Editing a nanobody against an Lrp/AsnC family regulator

The surface this nanobody covers is a helix lying beside an exposed strand. The helix offers tyrosines and acidic side chains, the strand offers backbone for hydrogen bonding, and a hydrophobic groove runs between them. It belongs to an Lrp/AsnC family transcriptional regulator from Falsirhodobacter.

The target sequence, possibly one domain of the protein: MICVFVQFRCAPGKTYEVADAIYDREVVSELYSTSGEWDLMAKVYIPEGSDVGHWLSERLFDIPHIQRTLTTMTFKAF

The starting nanobody: DVQLQESGGGSVQAGGSLTLSCTASGLDANKTRMGWYRQAPGKERELIATIYTERFFIYKDSVQGRFIITRDNTGDNTKSTVTLQMNRLKPEDTAVYYCNTRDRDTKEETWGQGTRVTVSS

In silico complex, binder last:
């Protein structure tokens, strides 16, 4: 498994609907609301050898009301 | 059926703190989102905070950093207690606060009776 972090910007007033949908997909290990430019921060474990962009798009990014995402790859834990 | 018991609430001066509690039974805690909504007079009910697990929770922007939602489940996961610690309260936090549950699979929601919170300026 590889660990990535995904930040979401949601349509105004829709963050909770997006969060519920994320939870229902059962693919995210941690989810937090955040302040500033982004609304949500998710921790996601993805199977090794997967195309990360396609994996996330198929499982998360079709959720309504997501305006923008930022995926941060990780390589090694300290 | 899911049953909710709410407690807490009351009146406080601006800058003060209150703690709300809600115990839900008749559910599968592993499949249930719990949370708090509020409704001020003349306004629509709005979601304040939700929690699925200690690592999966969401706050409304205006309460981020001031309110803390926590959750404790019984060992057999048939009961769950959610707590909302409300700090640095402002007059705009005045509302009736409702405990809410949502089942992940059925999408069914259950609502508490509501707990009045009044914050004086």
């Amino acid at each position: 498994m590889i660990c990535v972090f995904v930040q979401f910007r949601c349509a105004p007033g829709k963050t909770y609907e997006v969060a519920d949908a994320i939870y229902d997909r059962e693919v995210v290990s941690e989810l937090y609301s955040t302040s500033g430019e982004w609304d949500l921060m998710a921790k996601v474990y993805i199977p090794e050898g997967s195309d990360v962009g396609h994996w996330l798009s198929e499982r998360l990014f079709d959720i309504p009301h997501i305006q923008r995402t930022l995926t941060t790859m990780t390589f090694k834990a300290f | 059926d899911v049953q909710l018991q709410e407690s807490g609430g009351g009146s406080v001066q601006a800058g003060g703190s209150l703690t709300l509690s809600c115990t839900a039974s008749g559910l599968d805690a592993n499949k249930t989102r719990m949370g708090w909504y509020r409704q001020a007079p003349g306004k629509e009910r709005e979601l304040i905070a939700t929690i699925y697990t200690e690592r999966f929770f969401i706050y409304k922007d205006s309460v981020q950093g001031r309110f803390i939602i926590t959750r404790d489940n019984t060992g057999d996961n048939t009961k769950s207690t959610v707590t909302l610690q409300m700090n640095r309260l402002k007059p705009e936090d005045t509302a009736v606060y409702y405990c809410n549950t949502r089942d992940r699979d059925t999408k069914e929601e259950t609502w508490g009776q509501g707990t009045r919170v009044t914050v004086s300026s």

All structures and effects here come from computation, with none measured by experiment. Residues are numbered sequentially along each chain, not by an antibody scheme. Each step edits the current lead, meaning the best nanobody so far.

Problem: In the binder's CDR2, Tyr52 hydrogen-bonds to target Asp20 and rests against target Tyr23. What does Tyr52→Lys do?

Solution: The predicted effect is strongly negative, and the variant has no reliable placement on the target. Lysine could in principle pair with aspartate, but charge apparently cannot replace the ring and its hydroxyl.

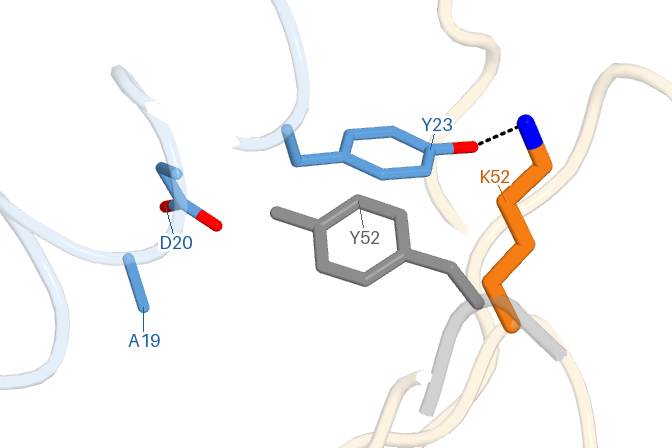
Tyr52→Lys, with the old side chain gray, the new one orange, and target Ala19, Asp20 and Tyr23 blue. Throughout, dashed lines are the polar contacts of just the one model drawn; the text follows the consensus of the predictions, so the two can differ.

Problem: Binder Phe56 sits in the groove among target Ile22, Tyr23, Val28 and Leu31. How does Phe56→Tyr fare?

Solution: The predicted effect is neutral, so phenylalanine stays. Tyrosine hydrogen-bonds to the target backbone at Ala19 and Tyr23 and touches Tyr23, Glu30 and Leu31. The polar gains may just offset the lost packing against Ile22 and Val28.

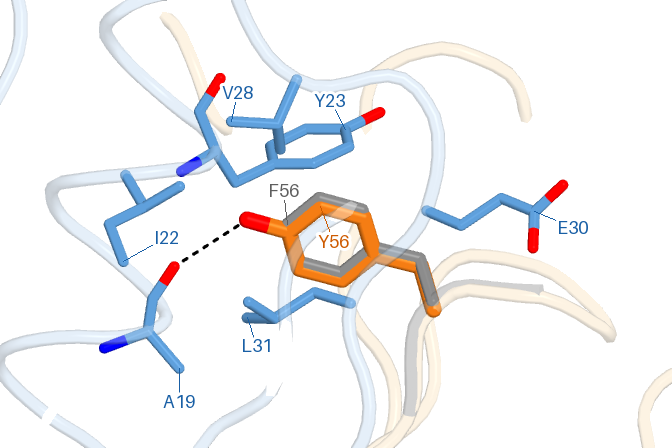
Phe56→Tyr among target Ala19, Ile22, Tyr23, Val28, Glu30 and Leu31.

Problem: Tyr52→Met puts a flexible, hydrophobic side chain where tyrosine meets target Asp20 and Tyr23. What follows?

Solution: This edit has a negative predicted effect and leaves the pose uncertain. Methionine probably mimics neither the flat ring nor its hydrogen bond well.

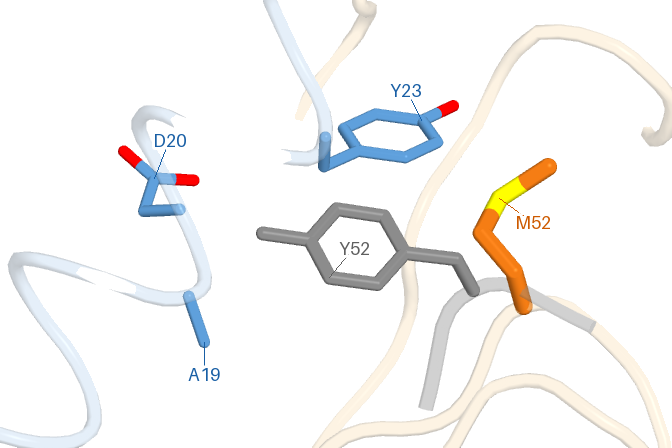
Tyr52→Met beside target Ala19, Asp20 and Tyr23.

Problem: Binder Arg55 lies against target Glu30 in a salt bridge, while its backbone bonds to that of target Leu31. What comes of Arg55→Lys?

Solution: The prediction is essentially unchanged, and arginine remains. Lysine makes the same contacts, suggesting that either long, positive side chain serves.

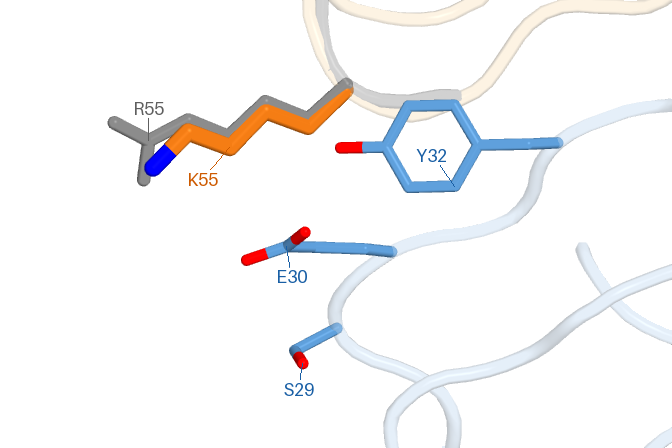
Arg55→Lys near target Ser29, Glu30 and Tyr32.

Problem: And Arg55→Leu, which makes that same neighbor of target Glu30 hydrophobic?

Solution: Here the predicted effect is negative, with no dependable pose. Unlike lysine, leucine cannot complement the glutamate's charge, which is a likely cause.

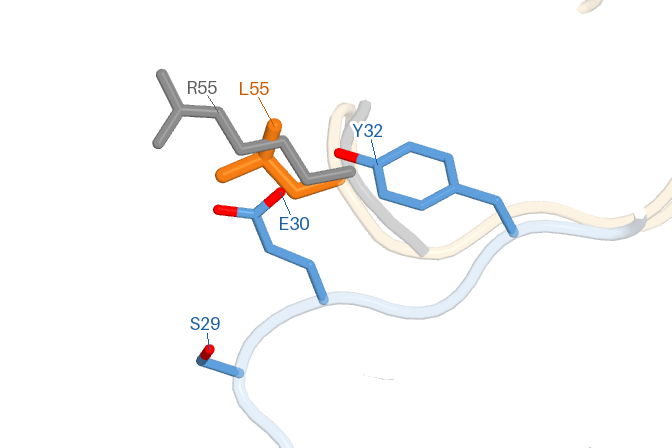
Arg55→Leu near target Ser29, Glu30 and Tyr32.

Problem: Binder Asn30, in CDR1, makes a backbone hydrogen bond to target Tyr23. Binder Phe57 pairs backbones with target Leu31 and Ser33 and leans on target Tyr32. What does Asn30→Arg/Phe57→Thr do?

Solution: The predicted effect is strongly positive, and both edits enter the current lead. The backbone bonds persist, while position 57 gives up its Tyr32 contact. Binder Thr50 now touches target Tyr16, although binder Arg33 and Arg102 stop packing against target Asp20, and binder Ile58 leaves target Leu40. Threonine favors strand conformations and may suit the pairing, but this step alone cannot assign credit.

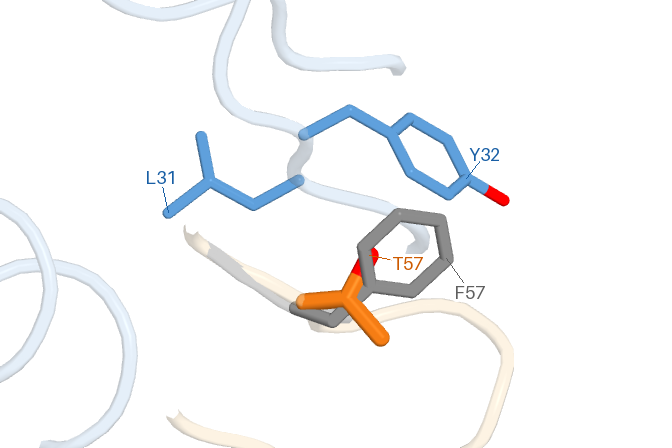
Phe57→Thr beside target Leu31 and Tyr32.

Problem: In the current lead, binder Arg55 touches target Glu30 without a salt bridge and still bonds to the backbone of target Leu31. How does Arg55→Lys do in this setting?

Solution: Again the predicted effect is neutral, and the edit is not kept. Lysine reproduces the contacts, so the two residues look interchangeable here.

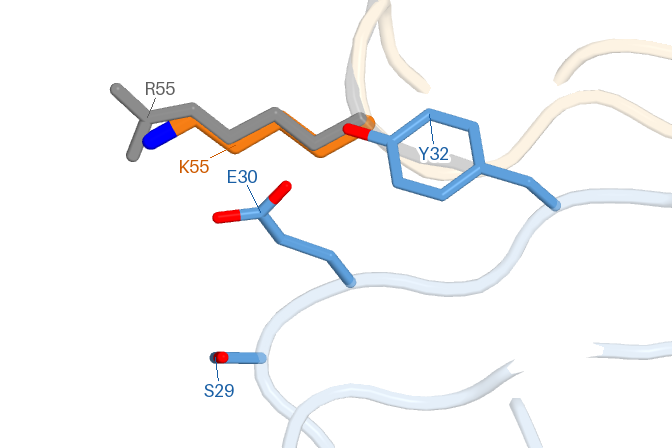
Arg55→Lys with target Ser29, Glu30 and Tyr32.

Problem: Tyr52→Asn offers a small amide in place of the ring that meets target Asp20 and Tyr23. What is the result?

Solution: A strongly negative predicted effect, and no trustworthy pose. Asparagine can hydrogen-bond, but is probably too short to reach tyrosine's partners.

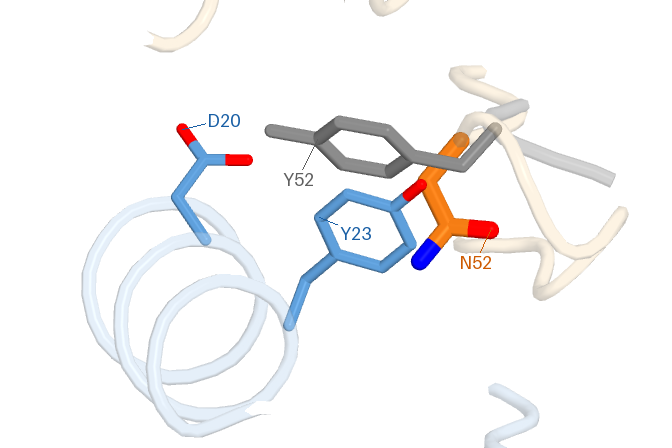
Tyr52→Asn overlaid on the current lead's pose, with target Asp20 and Tyr23.

Problem: Binder Thr57 pairs with the backbone of target Leu31 and Ser33. What happens with Thr57→Phe, leaving binder Arg30 in place?

Solution: The predicted effect is negative by a wide margin. The ring regains target Tyr32, binder Ile58 regains target Leu40, and binder Arg102 packs against target Asp20 and bridges to Asp24. Binder Thr50, however, loses target Tyr16. This reversal isolates Thr57 as important, perhaps because it lets the strands settle together better. Added contacts need not mean a better design.

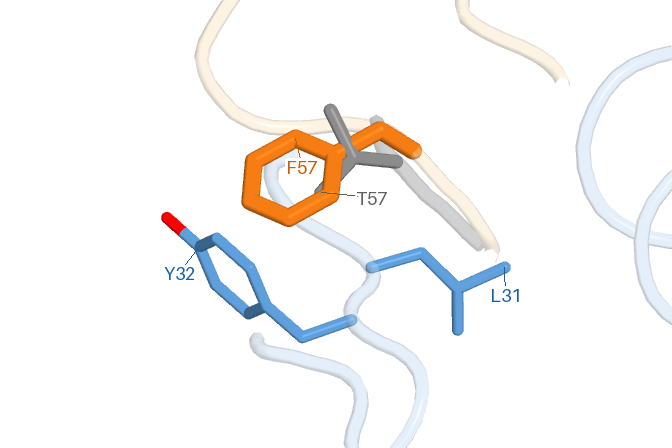
Thr57→Phe beside target Leu31 and Tyr32.

Problem: In CDR3, binder Arg102 forms a salt bridge with target Asp20. What does Arg102→Leu change?

Solution: Its predicted effect is negative. Leucine finds no lasting contact with the target, so the lost charge pairing is the likely cost.

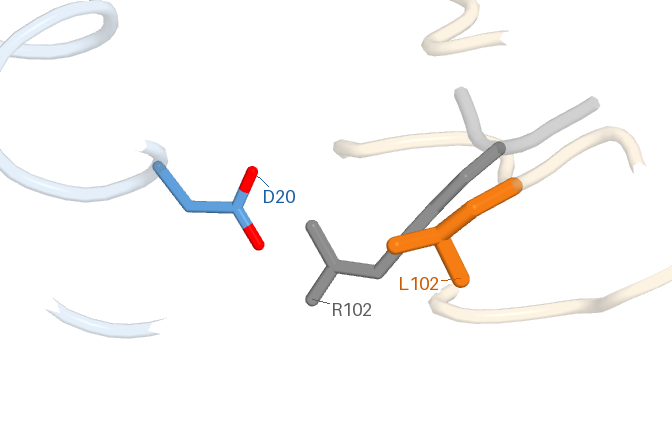
Arg102→Leu with target Asp20.

Problem: Binder Tyr59 makes a backbone hydrogen bond to target Ser33. How does Tyr59→Trp turn out?

Solution: The predicted effect is strongly negative, and the complex cannot be modelled with confidence. A backbone contact does not explain this, though the larger ring may crowd its surroundings.

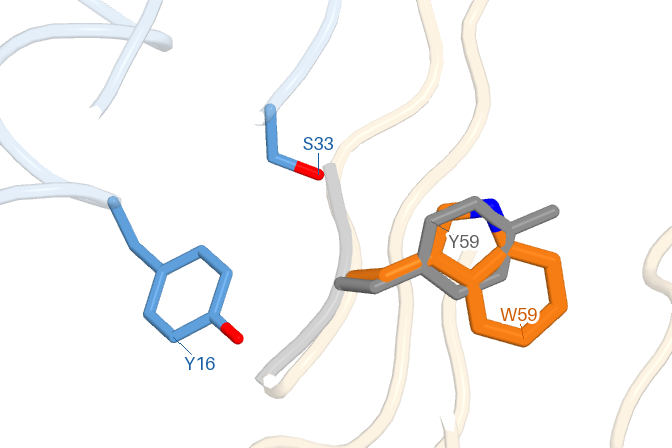
Tyr59→Trp near target Tyr16 and Ser33.

Problem: Binder Arg55 rests on target Glu30 and pairs backbones with target Leu31. What about Arg55→Gly?

Solution: Glycine has a large negative predicted effect, with no settled pose. It removes the long, positive side chain, as leucine does, and may also loosen the pairing strand.

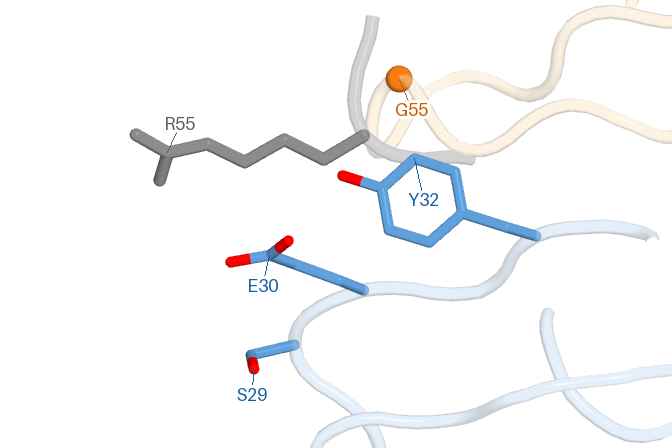
Arg55→Gly overlaid on the current lead's pose, with target Ser29, Glu30 and Tyr32.

Problem: Binder Ile58 nestles among target Tyr16, Ala19, Leu31, Tyr32 and Ser33. What does Ile58→Val, one carbon smaller, do?

Solution: The predicted effect is positive, and this variant becomes the current lead. Valine touches target Tyr16, Ser33 and Leu40, and binder Phe56 now reaches target Ala19. A smaller, still hydrophobic side chain may let both residues sit more comfortably in the groove.

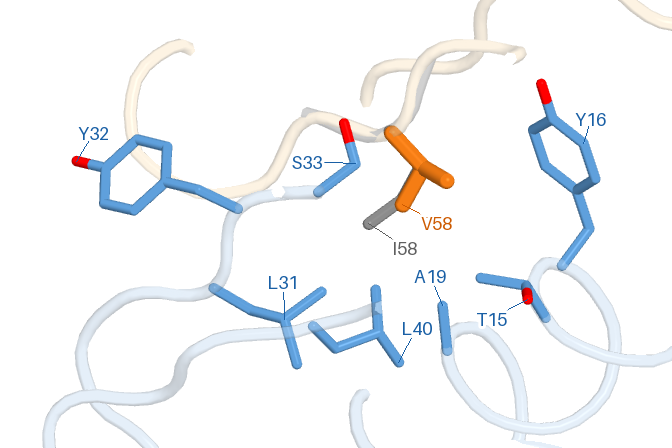
Ile58→Val among target Tyr16, Ala19, Leu31, Tyr32, Ser33 and Leu40.

Problem: Binder Phe56 contacts target Ala19, Ile22, Tyr23, Val28 and Leu31. Binder Arg104 lies over target Tyr23 and Asp24 and forms a salt bridge with Glu26. What follows from Phe56→Val/Arg104→Leu?

Solution: Together they have a strongly negative predicted effect, and no convincing pose emerges. An underfilled groove, a lost salt bridge or both could be responsible.

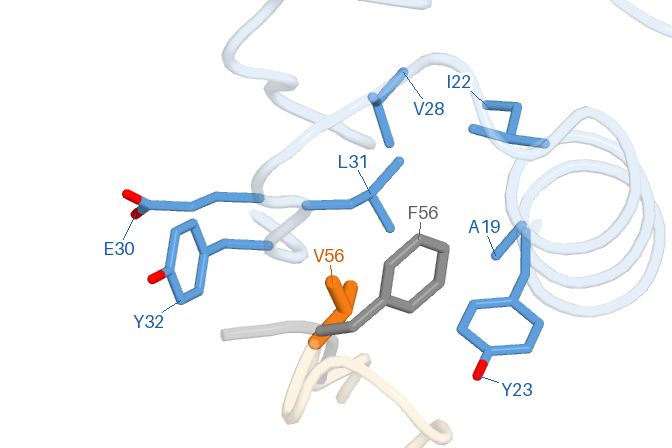
Phe56→Val overlaid on the current lead's pose, with target Ala19, Ile22, Tyr23, Val28 and Leu31.

Problem: Binder Thr50 touches target Tyr16, and binder Val58 touches target Tyr16, Ser33 and Leu40. What does exchanging their side chains, Thr50→Val/Val58→Thr, do?

Solution: Despite the similar shapes, the predicted effect is strongly negative. Both still touch Tyr16, and Thr58 keeps Ser33 but loses Leu40. Binder Phe56 loses target Ala19, while binder Tyr52 gains packing against target Asp20 and binder Arg55 a salt bridge to target Glu30. A hydroxyl in the hydrophobic groove may be costly, but neither edit is tested alone.

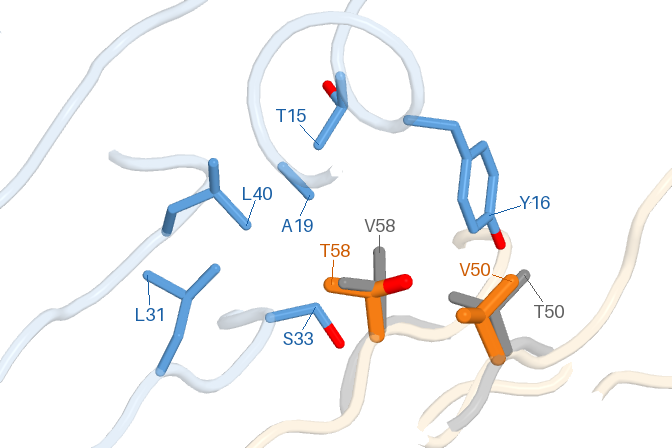
Thr50→Val/Val58→Thr with target Tyr16, Ala19, Leu31, Ser33 and Leu40.

Problem: Binder Tyr52 engages target Asp20 and Tyr23, and binder Arg104 engages target Tyr23, Asp24 and Glu26. How does Tyr52→Phe/Arg104→Gln fare?

Solution: The pair's predicted effect is strongly negative, and the binder's position becomes uncertain. The edits remove the hydroxyl that bonds to Asp20 and the charge that pairs with Glu26, and either loss could matter.

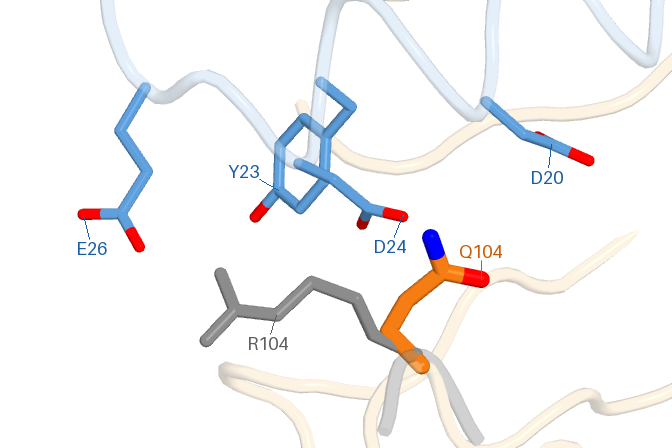
Arg104→Gln overlaid on the current lead's pose, with target Asp20, Tyr23, Asp24 and Glu26.

The best design overall carries Asn30→Arg/Phe57→Thr/Ile58→Val. Relative to the start, the predicted effect is strongly positive, and the interface is modelled with confidence.

Its sequence: DVQLQESGGGSVQAGGSLTLSCTASGLDARKTRMGWYRQAPGKERELIATIYTERFTVYKDSVQGRFIITRDNTGDNTKSTVTLQMNRLKPEDTAVYYCNTRDRDTKEETWGQGTRVTVSS

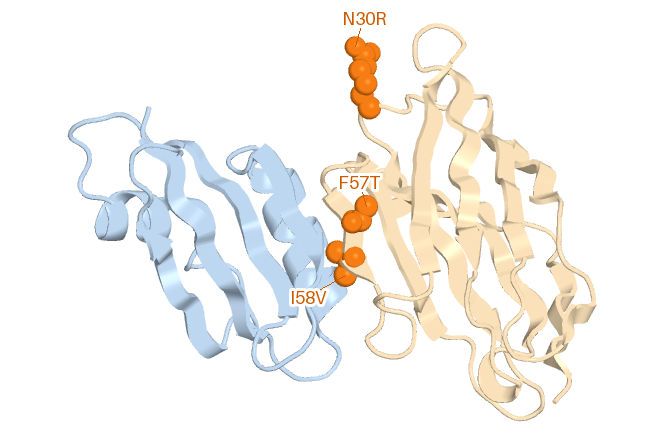
The final complex, with the target pale blue, the binder pale orange and the side chains that differ from the start as orange spheres.

What does this target want from a binder? The predictions favor a CDR2 strand that pairs with target Leu31 and Ser33 through the backbone of binder positions 55 and 57. Position 55 does best with arginine or lysine beside target Glu30, and position 57 with threonine over phenylalanine. The groove suits an aromatic ring at binder position 56, either phenylalanine or tyrosine, and a compact hydrophobic residue at 58, where valine beats isoleucine.

Along the helix, the predictions favor binder Tyr52, which meets target Asp20 and Tyr23 and outperforms every replacement tried. They also favor positive CDR3 side chains facing the target's acids: Arg102 at Asp20, Arg104 at Glu26 and Lys107 at Asp24, although only Arg102 is tested alone. Binder Leu47, Thr50 and Val58 cover target Tyr16. Binder Arg30 is carried along without a demonstrated benefit of its own.

The binder changes to avoid, on these predictions, are leucine or glycine at 55, leucine at 102, tryptophan at 59, and lysine, methionine or asparagine at 52. Shrinking 56, making 58 polar and neutralizing 104 also look risky, though that evidence comes only from paired edits.